Mutating a nanobody against an Enterococcus SGNH hydrolase-type protein

The target is an SGNH hydrolase-type esterase domain-containing protein from Enterococcus: MHIYLSGDSLIARHEGYQQPILNHLLKEKDASIKITNTAVPGINSQQFLHQYNKLGPNQNFDYLVVLLGTNDLATHKQISLEQFKININEIITRLLKRYHSQQIILVSPPPVDENKQQFRTNHLVLTYSKILEEECIAYNLKFLSLYQLLSNQEVPVTQLLQGTLDDGLHFGETAYSIFSDALYELFVECKY

The starting binder is a nanobody, numbered sequentially along its chain: QVQLVESGGGSVQAGGSLRLSCAASGVTSDLNGMGWFRQAPGKQREFVAAILISDGSTYYADSVKGRFTITRDNAKNTMYLQMDSLKPEDTAVYYCNALERPSSLTTRNYWGQGTQVTVSS

Computed backbone of the complex, before any changes:
């Protein structure tokens, strides 16, 4: 199984591993998994779209995973909701030229610790995630809400958000394990 | 749980019109969106149009924009695709689709059996 992973720092981070932690955890779960990871720390939807020829998928993949919006919603460098929808729509239509809708998984931004995050609120996370969800519904894509995934665990969200940066955004290994489990479940899901 | 039944397909000359219907039955209260896909012989199934249940927003493939109109009758749980200015390239089996998200981690797709649309030159 060949997986395309892309997005921002949440996809790119190593969290102490020799490779992106998500690459490691997915391969640990299924040793047959091969990964192409083009994630760029700090990237937003507009920068991804402008760099699509460099960052976008350019070969056969079984699944494509894209996490964008975390930097779009940040108030100091914000992409407006209207422009975010336009950018996401364009990214999706480019992907659909080569890939089936059910190969494409959009992942929305995670919850944040507002006591530590200056430029991000959970209201903004949910607002921008709604755009991603609606686009996935319209185009029949797979969708994963990190906000709801991590907020619905028995472990408190603030504990899950304790990554090595401890900045209220970049979550730790427990959260990445939960995230990789959810992704793998989407990869093996029955298509009927 | 959800069953979809398409109707309204048939044969028409280029420039003509057809109106497709998709009736949804079963447990429809959890549907988030409905739409149309099509598949021509030897090609991949492609997106045509969609309507979101939450606010009625509509989406169209570039190839049909301005010619096709998707609408929904909430009282009848029925979705329609008005297809005007039909071209031979629109010839395909048209599938109704409904999408349900029972939780943030689960997406379910429902498909009709398809209805043939044939546009002759």
């Amino acid at each position: 199984m060949h997986i395309y992973l892309s997005g921002d720092s949440l996809i790119a981070r190593h969290e102490g591993y020799q490779q992106p932690i998500l690459n490691h955890l997915l391969k640990e779960k299924d040793a047959s998994i091969k990964i192409t990871n083009t994630a760029v720390p700090g990237i937003n939807s507009q920068q991804f779209l402008h760099q699509y020829n460099k960052l976008g998928p350019n070969q056969n993949f079984d699944y494509l995973v894209v996490l964008l919006g975390t930097n779009d919603l940040a108030t100091h460098k914000q992409i407006s909701l209207e422009q975010f929808k336009i950018n996401i729509n364009e990214i999706i239509t480019r992907l659909l030229k080569r890939y089936h809708s059910q190969q494409i998984i959009l992942v929305s931004p995670p919850p944040v610790d507002e006591n530590k995050q200056q430029f991000r609120t959970n209201h903004l996370v949910l607002t921008y995630s709604k755009i991603l969800e609606e686009e996935c519904i319209a185009y029949n894509l797979k969708f994963l809400s990190l906000y709801q995934l991590l907020s619905n665990q028995e472990v408190p969200v603030t504990q899950l958000l304790q990554g090595t940066l401890d900045d209220g955004l970049h979550f730790g290994e427990t959260a990445y394990s939960i995230f990789s489990d959810a992704l793998y479940e989407l990869f093996v899901e029955c298509k009927y | 749980q959800v069953q979809l039944v398409e109707s309204g397909g048939g044969s028409v000359q280029a420039g003509g019109s057809l109106r497709l219907s998709c009736a949804a039955s079963g447990v429809t209260s959890d549907l988030n969106g409905m739409g149309w896909f099509r598949q021509a012989p030897g090609k991949q199934r492609e997106f045509v149009a969609a309507i979101l249940i939450s606010d009625g927003s509509t989406y169209y493939a570039d190839s049909v924009k301005g010619r096709f109109t998707i609408t929904r009758d909430n009282a009848k749980n029925t979705m329609y695709l008005q297809m005007d200015s039909l071209k031979p390239e629109d010839t395909a089996v048209y599938y109704c689709n409904a999408l349900e998200r029972p939780s943030s981690l689960t997406t379910r797709n429902y498909w009709g059996q398809g209805t043939q649309v044939t546009v002759s030159s």

All structures and binding effects here are model predictions, and experiments might show something different.

1. Q: What is the predicted binding consequence of L99Y+T107Q? A: Improvement, and a large one. Both positions lie in the binder's CDR3. Leu99 packs against the target's Ile137; tyrosine keeps that contact and adds a hydrogen bond to the Leu141 backbone. Thr107 only grazes target Glu189, whereas the longer glutamine rests on Lys142 and hydrogen-bonds to the Phe143 backbone. The binder's Leu105 also gains contact with Ala182, and its Asn109 a hydrogen bond to Gln102. Anchoring to the target's backbone probably helps, though neither mutation can be credited separately. This candidate becomes the current lead.

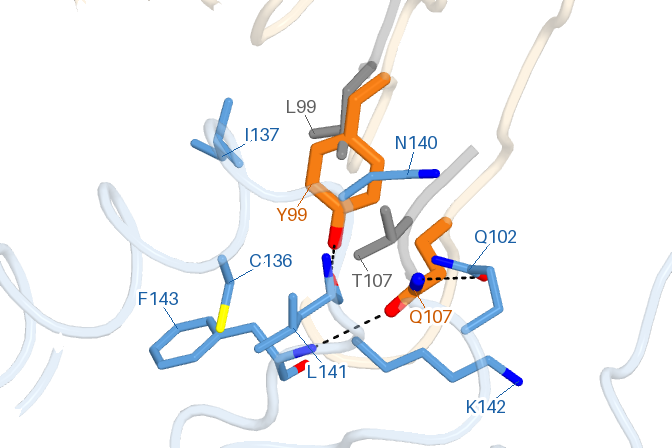
L99Y+T107Q near target Ile137, Leu141, Lys142 and Phe143, with old side chains gray, new ones orange and target residues blue. Here and below, any dashes link polar atoms that lie close in one sampled model; the text follows the consensus of the predictions, so the two can differ.

2. Q: Would you expect G33E+Y59H to make a better or a worse binder? A: A much worse one, by prediction. In the current lead, Gly33 of CDR1 just brushes target Ile137, and Tyr59 of CDR2 lies against Lys85 and Ala138. The candidate cannot be placed confidently, so its contacts are unknown. Glutamate may crowd a hydrophobic spot, or the smaller histidine ring may cover too little surface. Both are dropped.

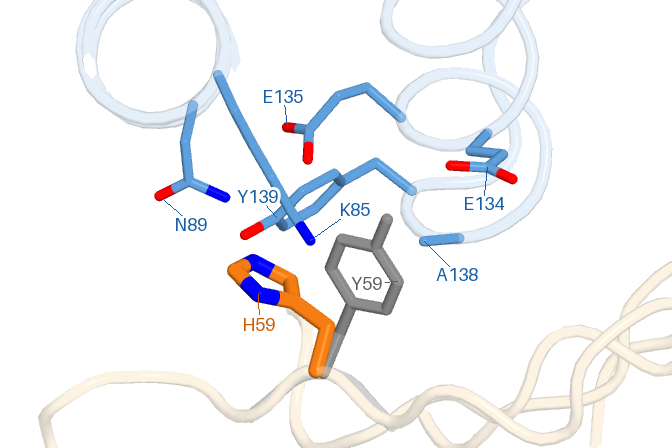
Y59H, laid onto the current lead's pose, near target Lys85, Glu135, Ala138 and Tyr139.

3. Q: Is P102R predicted to let the binder engage the target more strongly? A: No, about as strongly. Neither proline nor arginine at this CDR3 position makes a lasting contact with the target, which may be why so different a side chain matters so little. The binder's Ser104 picks up a hydrogen bond to the backbone of target Ser145, without a clear benefit. The current lead keeps Pro102.

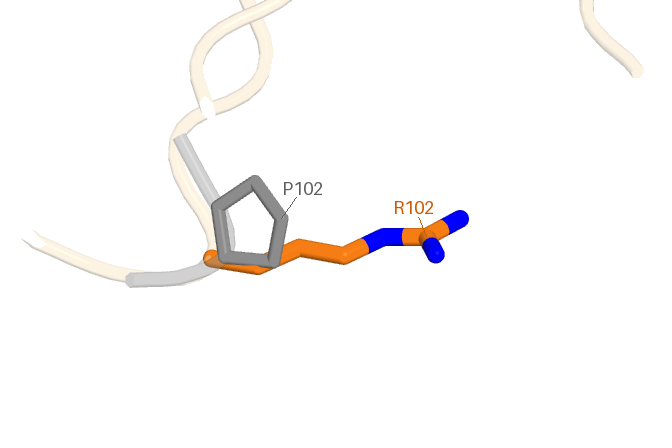
P102R, with no target residue near enough to be drawn.

4. Q: What verdict describes the computed effect of G33D+Y99W on binding? A: Decline, a steep one, with no reliable pose. Aspartate puts a charge where the binder's Gly33 skims target Ile137. Tryptophan is bulkier than Tyr99, which packs on the same isoleucine, and lacks the hydroxyl suited to bonding with the Leu141 backbone. Either could be responsible, and neither is kept.

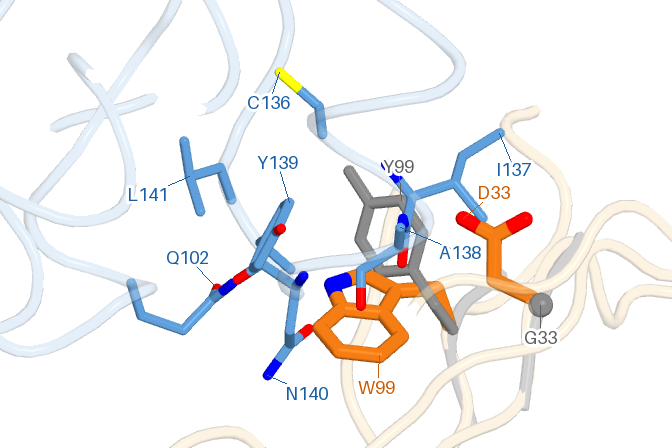
G33D+Y99W, laid onto the current lead's pose, near target Ile137, Asn140 and Leu141.

5. Q: Could you judge whether G33S alone gives a better or a worse predicted binder? A: A far worse binder, whose position on the target is uncertain. Serine is small and uncharged, so charge is not needed for a loss here. Perhaps there is no room for a side chain beside target Ile137, or CDR1 needs a backbone shape that glycine adopts most easily. The binder's Gly33 stays.

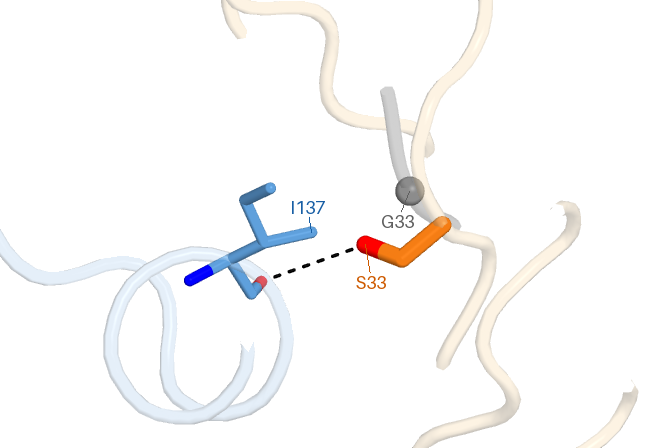
G33S beside target Ile137.

6. Q: Will L52F strengthen the modelled hold on the target? A: No, it weakens it greatly. Leu52 in CDR2 fits against Glu134, Ile137 and Ala138 on a target helix, and with phenylalanine no dependable arrangement emerges. Both side chains are hydrophobic, which suggests that shape matters: a broad, rigid ring may not settle where branched leucine does. The current lead is unchanged.

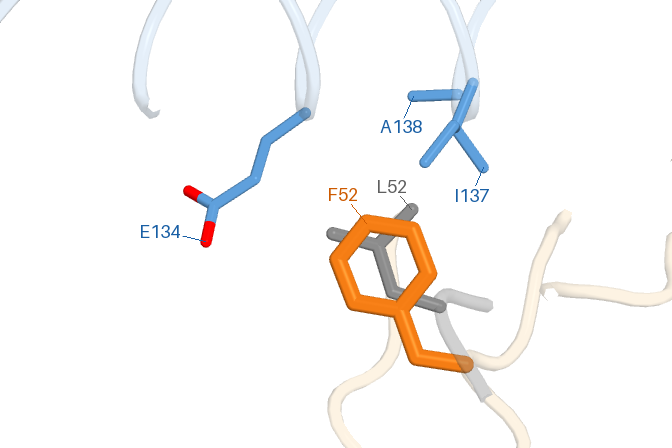
L52F beside target Glu134, Ile137 and Ala138.

7. Q: How would you sum up, the predicted binding effect of L105I+Q107R? A: Decline, and a severe one. In CDR3, Leu105 touches target Ala182, while Gln107 packs on Lys142 and bonds to the Phe143 backbone. The candidate has no trustworthy pose. Arginine would bring a positive charge next to the lysine, and isoleucine's branching near the backbone could reshape the loop. Their effects cannot be separated, and both are set aside.

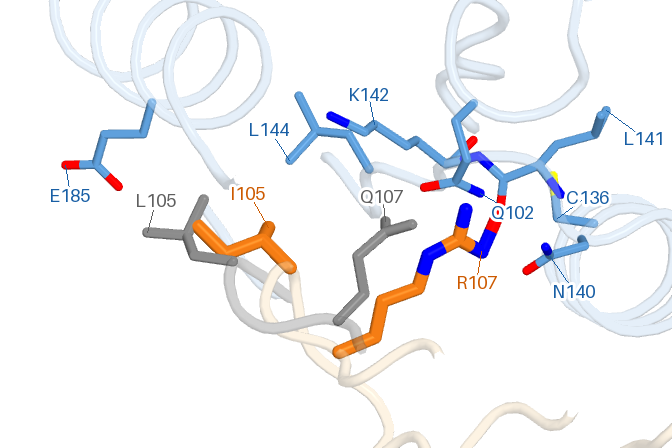
L105I+Q107R near target Leu141, Lys142, Leu144 and Glu185.

8. Q: Does Y99D make this a better or a worse binder in the model? A: A much worse one, which cannot be docked with confidence. Aspartate is probably too short to match the hydrogen bond from the binder's Tyr99 to the target's Leu141 backbone. It also offers a charge in place of a ring beside hydrophobic Ile137. Since leucine gives a plausible complex in the starting design, nonpolar packing seems to be a basic need here. Tyr99 is retained.

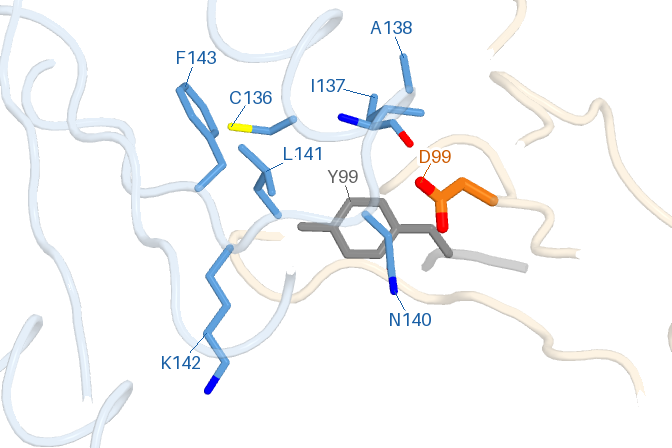
Y99D near target Ile137, Asn140 and Leu141.

9. Q: Should we expect N32W+Y59R to engage the target more strongly? A: No, far less strongly by prediction, and the pose is unresolved. Asn32 in CDR1 rests on target Ile137, where tryptophan may be too large. Arginine in place of the binder's Tyr59 removes the ring lying on Lys85 and Ala138 and could repel that lysine. Either mutation might account for the loss, and the current lead takes neither.

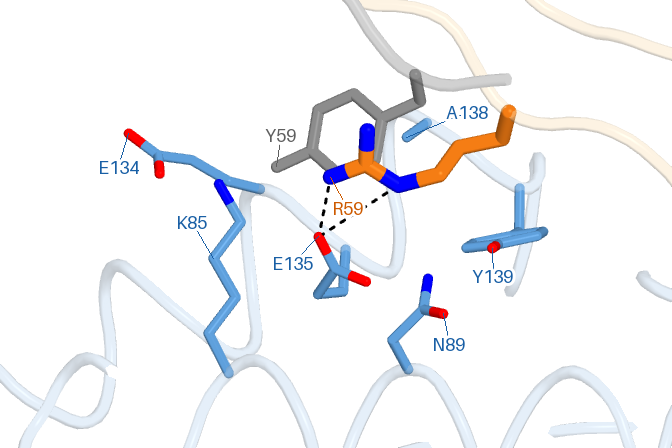
Y59R near target Lys85, Glu134, Glu135 and Ala138.

10. Q: What does S104Y do to predicted binding? A: Improvement, by a wide margin. Ser104 in CDR3 makes only glancing contact with the target's Phe143, Leu144 and Gln148. Tyrosine spreads across Gln148, Leu149 and Asn152 on a helix, and its ring and hydroxyl plausibly suit this mix of nonpolar and polar surface. Elsewhere, the binder's framework Phe37 gains contact with Ser101, while its Leu105 leaves Ala182 and its Asn109 loses a hydrogen bond to Asn140. S104Y joins L99Y+T107Q in the current lead.

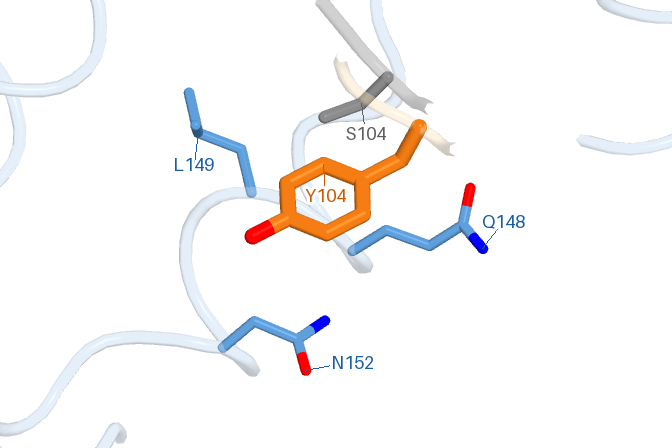
S104Y beside target Gln148, Leu149 and Asn152.

11. Q: May I ask whether Y59Q yields a better or a worse computed binder? A: A far worse one, with no convincing placement. In the current lead, the binder's Tyr59 packs against target Lys85, Ala138 and Tyr139 and hydrogen-bonds to Glu135. Glutamine can form hydrogen bonds too, but it has no broad, flat face, so polarity alone appears insufficient. The mutation is discarded.

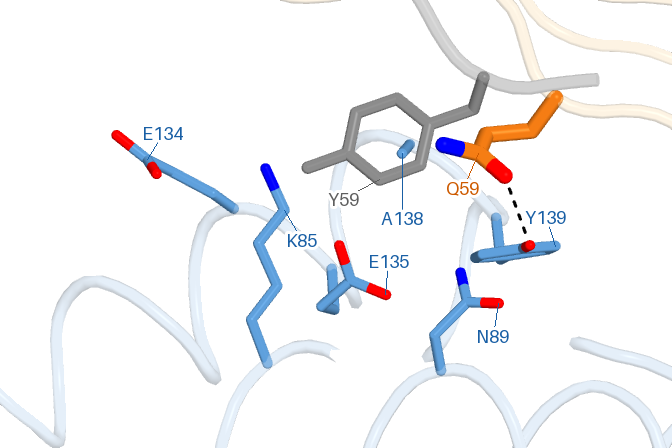
Y59Q near target Lys85, Glu135, Ala138 and Tyr139.

12. Q: Will A50V+L52Q tighten the predicted grip on the target? A: No, it loosens it sharply, and the model cannot settle on a complex. In CDR2, Ala50 sits against target Ala138, and Leu52 covers Glu134, Ile137 and Ala138. Valine may overfill the space between the two alanines, while glutamine puts a polar amide on a largely nonpolar patch. The blame cannot be divided, and both original residues stay.

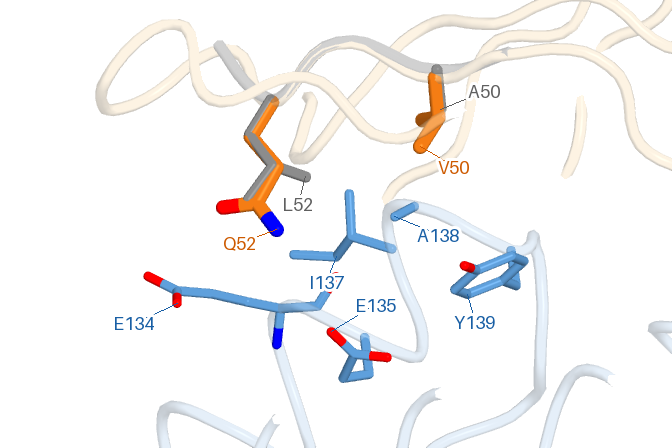
A50V+L52Q, laid onto the current lead's pose, near target Glu134, Ile137 and Ala138.

13. Q: Which verdict captures the modelled binding consequence of Y104A+Q107R? A: Decline, a large one, leaving the pose in doubt. Alanine removes the ring that the binder's Tyr104 lays on target Gln148, Leu149 and Asn152. Arginine replaces Gln107, which bonds to the Phe143 backbone, and sets a like charge near Lys142. Two CDR3 anchors are probably disturbed at once, so this says little about either alone. Neither mutation is carried forward.

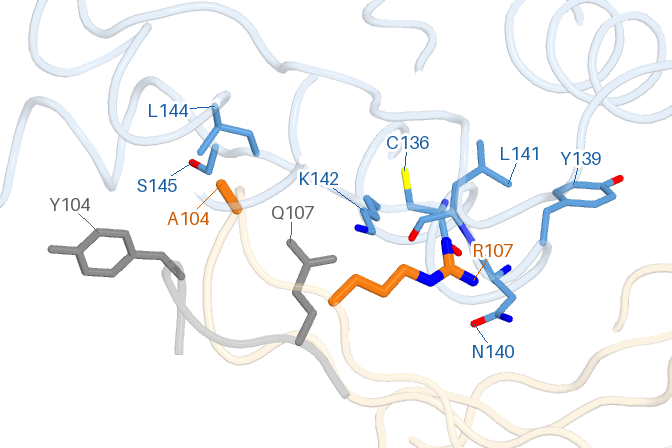
Y104A+Q107R, laid onto the current lead's pose, near target Leu141, Lys142, Leu144 and Ser145.

14. Q: Is G33I expected to produce a better or a worse binder? A: A much worse binder, with no credible pose. A hydrophobic side chain might seem a good partner for target Ile137, which the binder's Gly33 scarcely reaches. Yet isoleucine fares poorly, as serine does, and as glutamate and aspartate do in their double mutants. That pattern points to space or backbone shape more than polarity. Glycine remains.

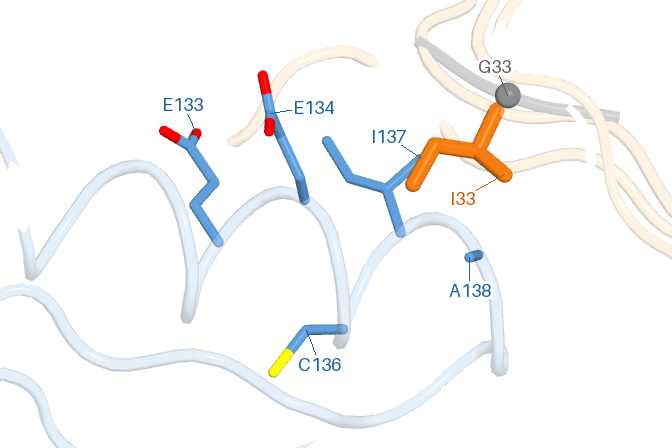
G33I, laid onto the current lead's pose, near target Glu134, Ile137 and Ala138.

15. Q: Does the model have Y104R engaging the target more strongly? A: No, much less strongly, and it cannot position the candidate reliably. Arginine is long enough to reach the target's Gln148, Leu149 and Asn152, but it is flexible and charged, and none of these residues offers an opposite charge. It is probably a poor substitute for the ring of the binder's Tyr104, which stays.

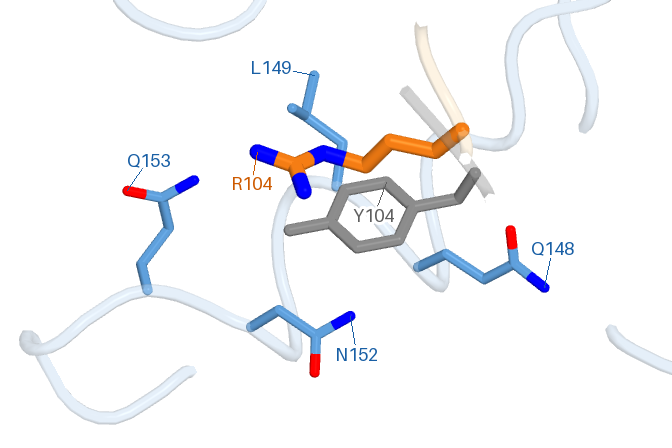
Y104R near target Gln148, Leu149, Asn152 and Gln153.

16. Q: How does Y104I affect computed binding? A: Decline, clear but not drastic. Isoleucine still packs on target Gln148 and Leu149 but misses Asn152. The binder's Leu105 returns to Ala182 and its Asn109 bonds to Asn140 again, while its Phe37 loses Ser101, reversing the shifts that accompany tyrosine. Hydrophobic bulk seems to do part of the job, with tyrosine's longer reach adding more. The current lead stands.

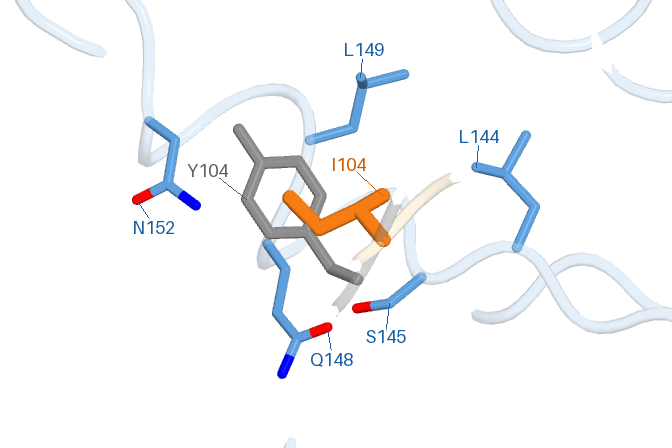
Y104I near target Gln148, Leu149 and Asn152.

17. Q: Would you call Y59P a better or a worse binder, as predicted? A: A far worse one, lacking any well-defined pose. Proline is unlikely to span target Lys85, Ala138 and Tyr139 as the binder's Tyr59 does, and it has no hydroxyl for Glu135. It may also distort the backbone, although glutamine's poor showing suggests that losing the ring is damaging enough. Tyr59 is kept.

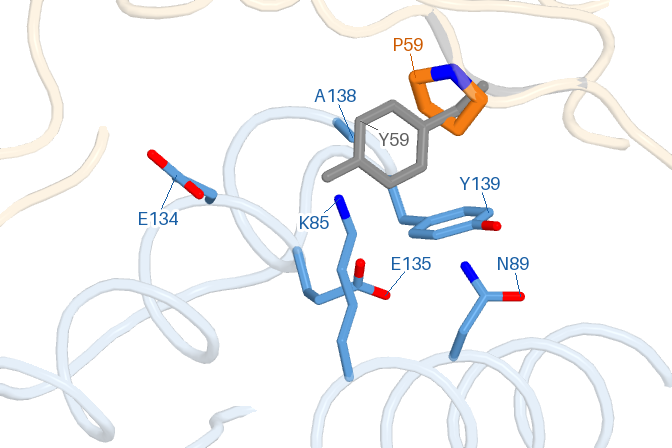
Y59P, laid onto the current lead's pose, near target Lys85, Glu135, Ala138 and Tyr139.

18. Q: Will Y104A+L105Y let the binder engage the target more strongly in the prediction? A: No, far less strongly. Of the target's Gln148, Leu149 and Asn152, alanine at binder position 104 retains only Gln148. Tyrosine at 105 packs on Leu149, which leucine only grazes, and the binder's Asn97 and Asn109 both gain hydrogen bonds to target Asn140. These additions apparently cannot replace the ring at 104, though the pairing leaves each mutation's share uncertain. Neither is adopted.

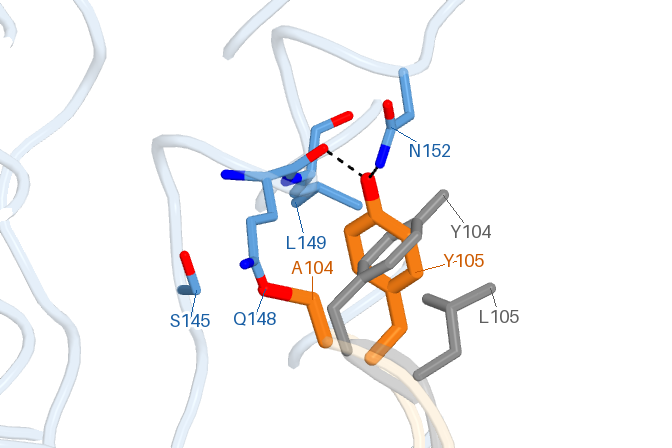
Y104A+L105Y near target Ser145, Gln148, Leu149 and Asn152.

The best design overall carries L99Y+S104Y+T107Q and is predicted to bind far better than the starting nanobody, with a confidently modelled interface: QVQLVESGGGSVQAGGSLRLSCAASGVTSDLNGMGWFRQAPGKQREFVAAILISDGSTYYADSVKGRFTITRDNAKNTMYLQMDSLKPEDTAVYYCNAYERPSYLTQRNYWGQGTQVTVSS

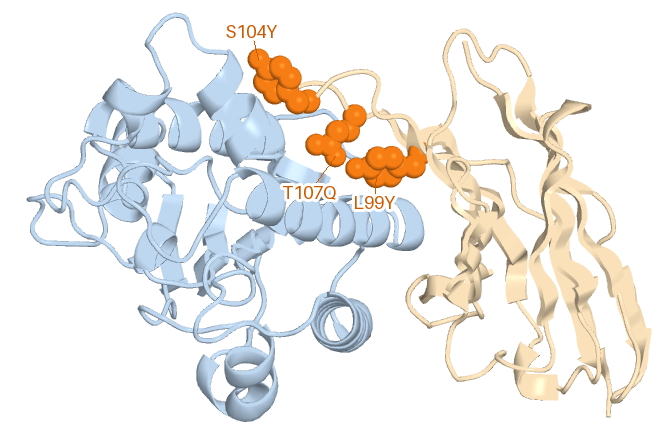
The whole final complex, with the target pale blue, the binder pale orange and the side chains that differ from the start shown as orange spheres.

What does this target want from a binder? In CDR3, the predictions favor tyrosine at 104, long and flat enough to cover target Gln148, Leu149 and Asn152. They also favor Tyr99 and Gln107 as a pair, each combining packing with a hydrogen bond to the target's backbone, at Leu141 and Phe143 respectively. In CDR2, they favor keeping Tyr59 against Lys85, Glu135, Ala138 and Tyr139, and a branched, nonpolar Leu52 against Glu134, Ile137 and Ala138. In CDR1, they favor glycine at 33.

Other binder residues support the modelled interface but are not tested singly. Asn32 and Ala50 rest on target Ile137 and Ala138, Arg101 forms a salt bridge with Glu133, Asn109 bonds to Gln102, and framework Phe37 and Phe47 pack around Ser101, Tyr139 and Asn140.

The predictions argue against adding a side chain at binder position 33, or placing phenylalanine at 52, aspartate at 99, or arginine or a shorter residue at 104. Every replacement of Tyr59 fares badly, as does arginine at 107, though the latter appears only in double mutants. Arginine at 102, out of steady contact with the target, brings no predicted gain.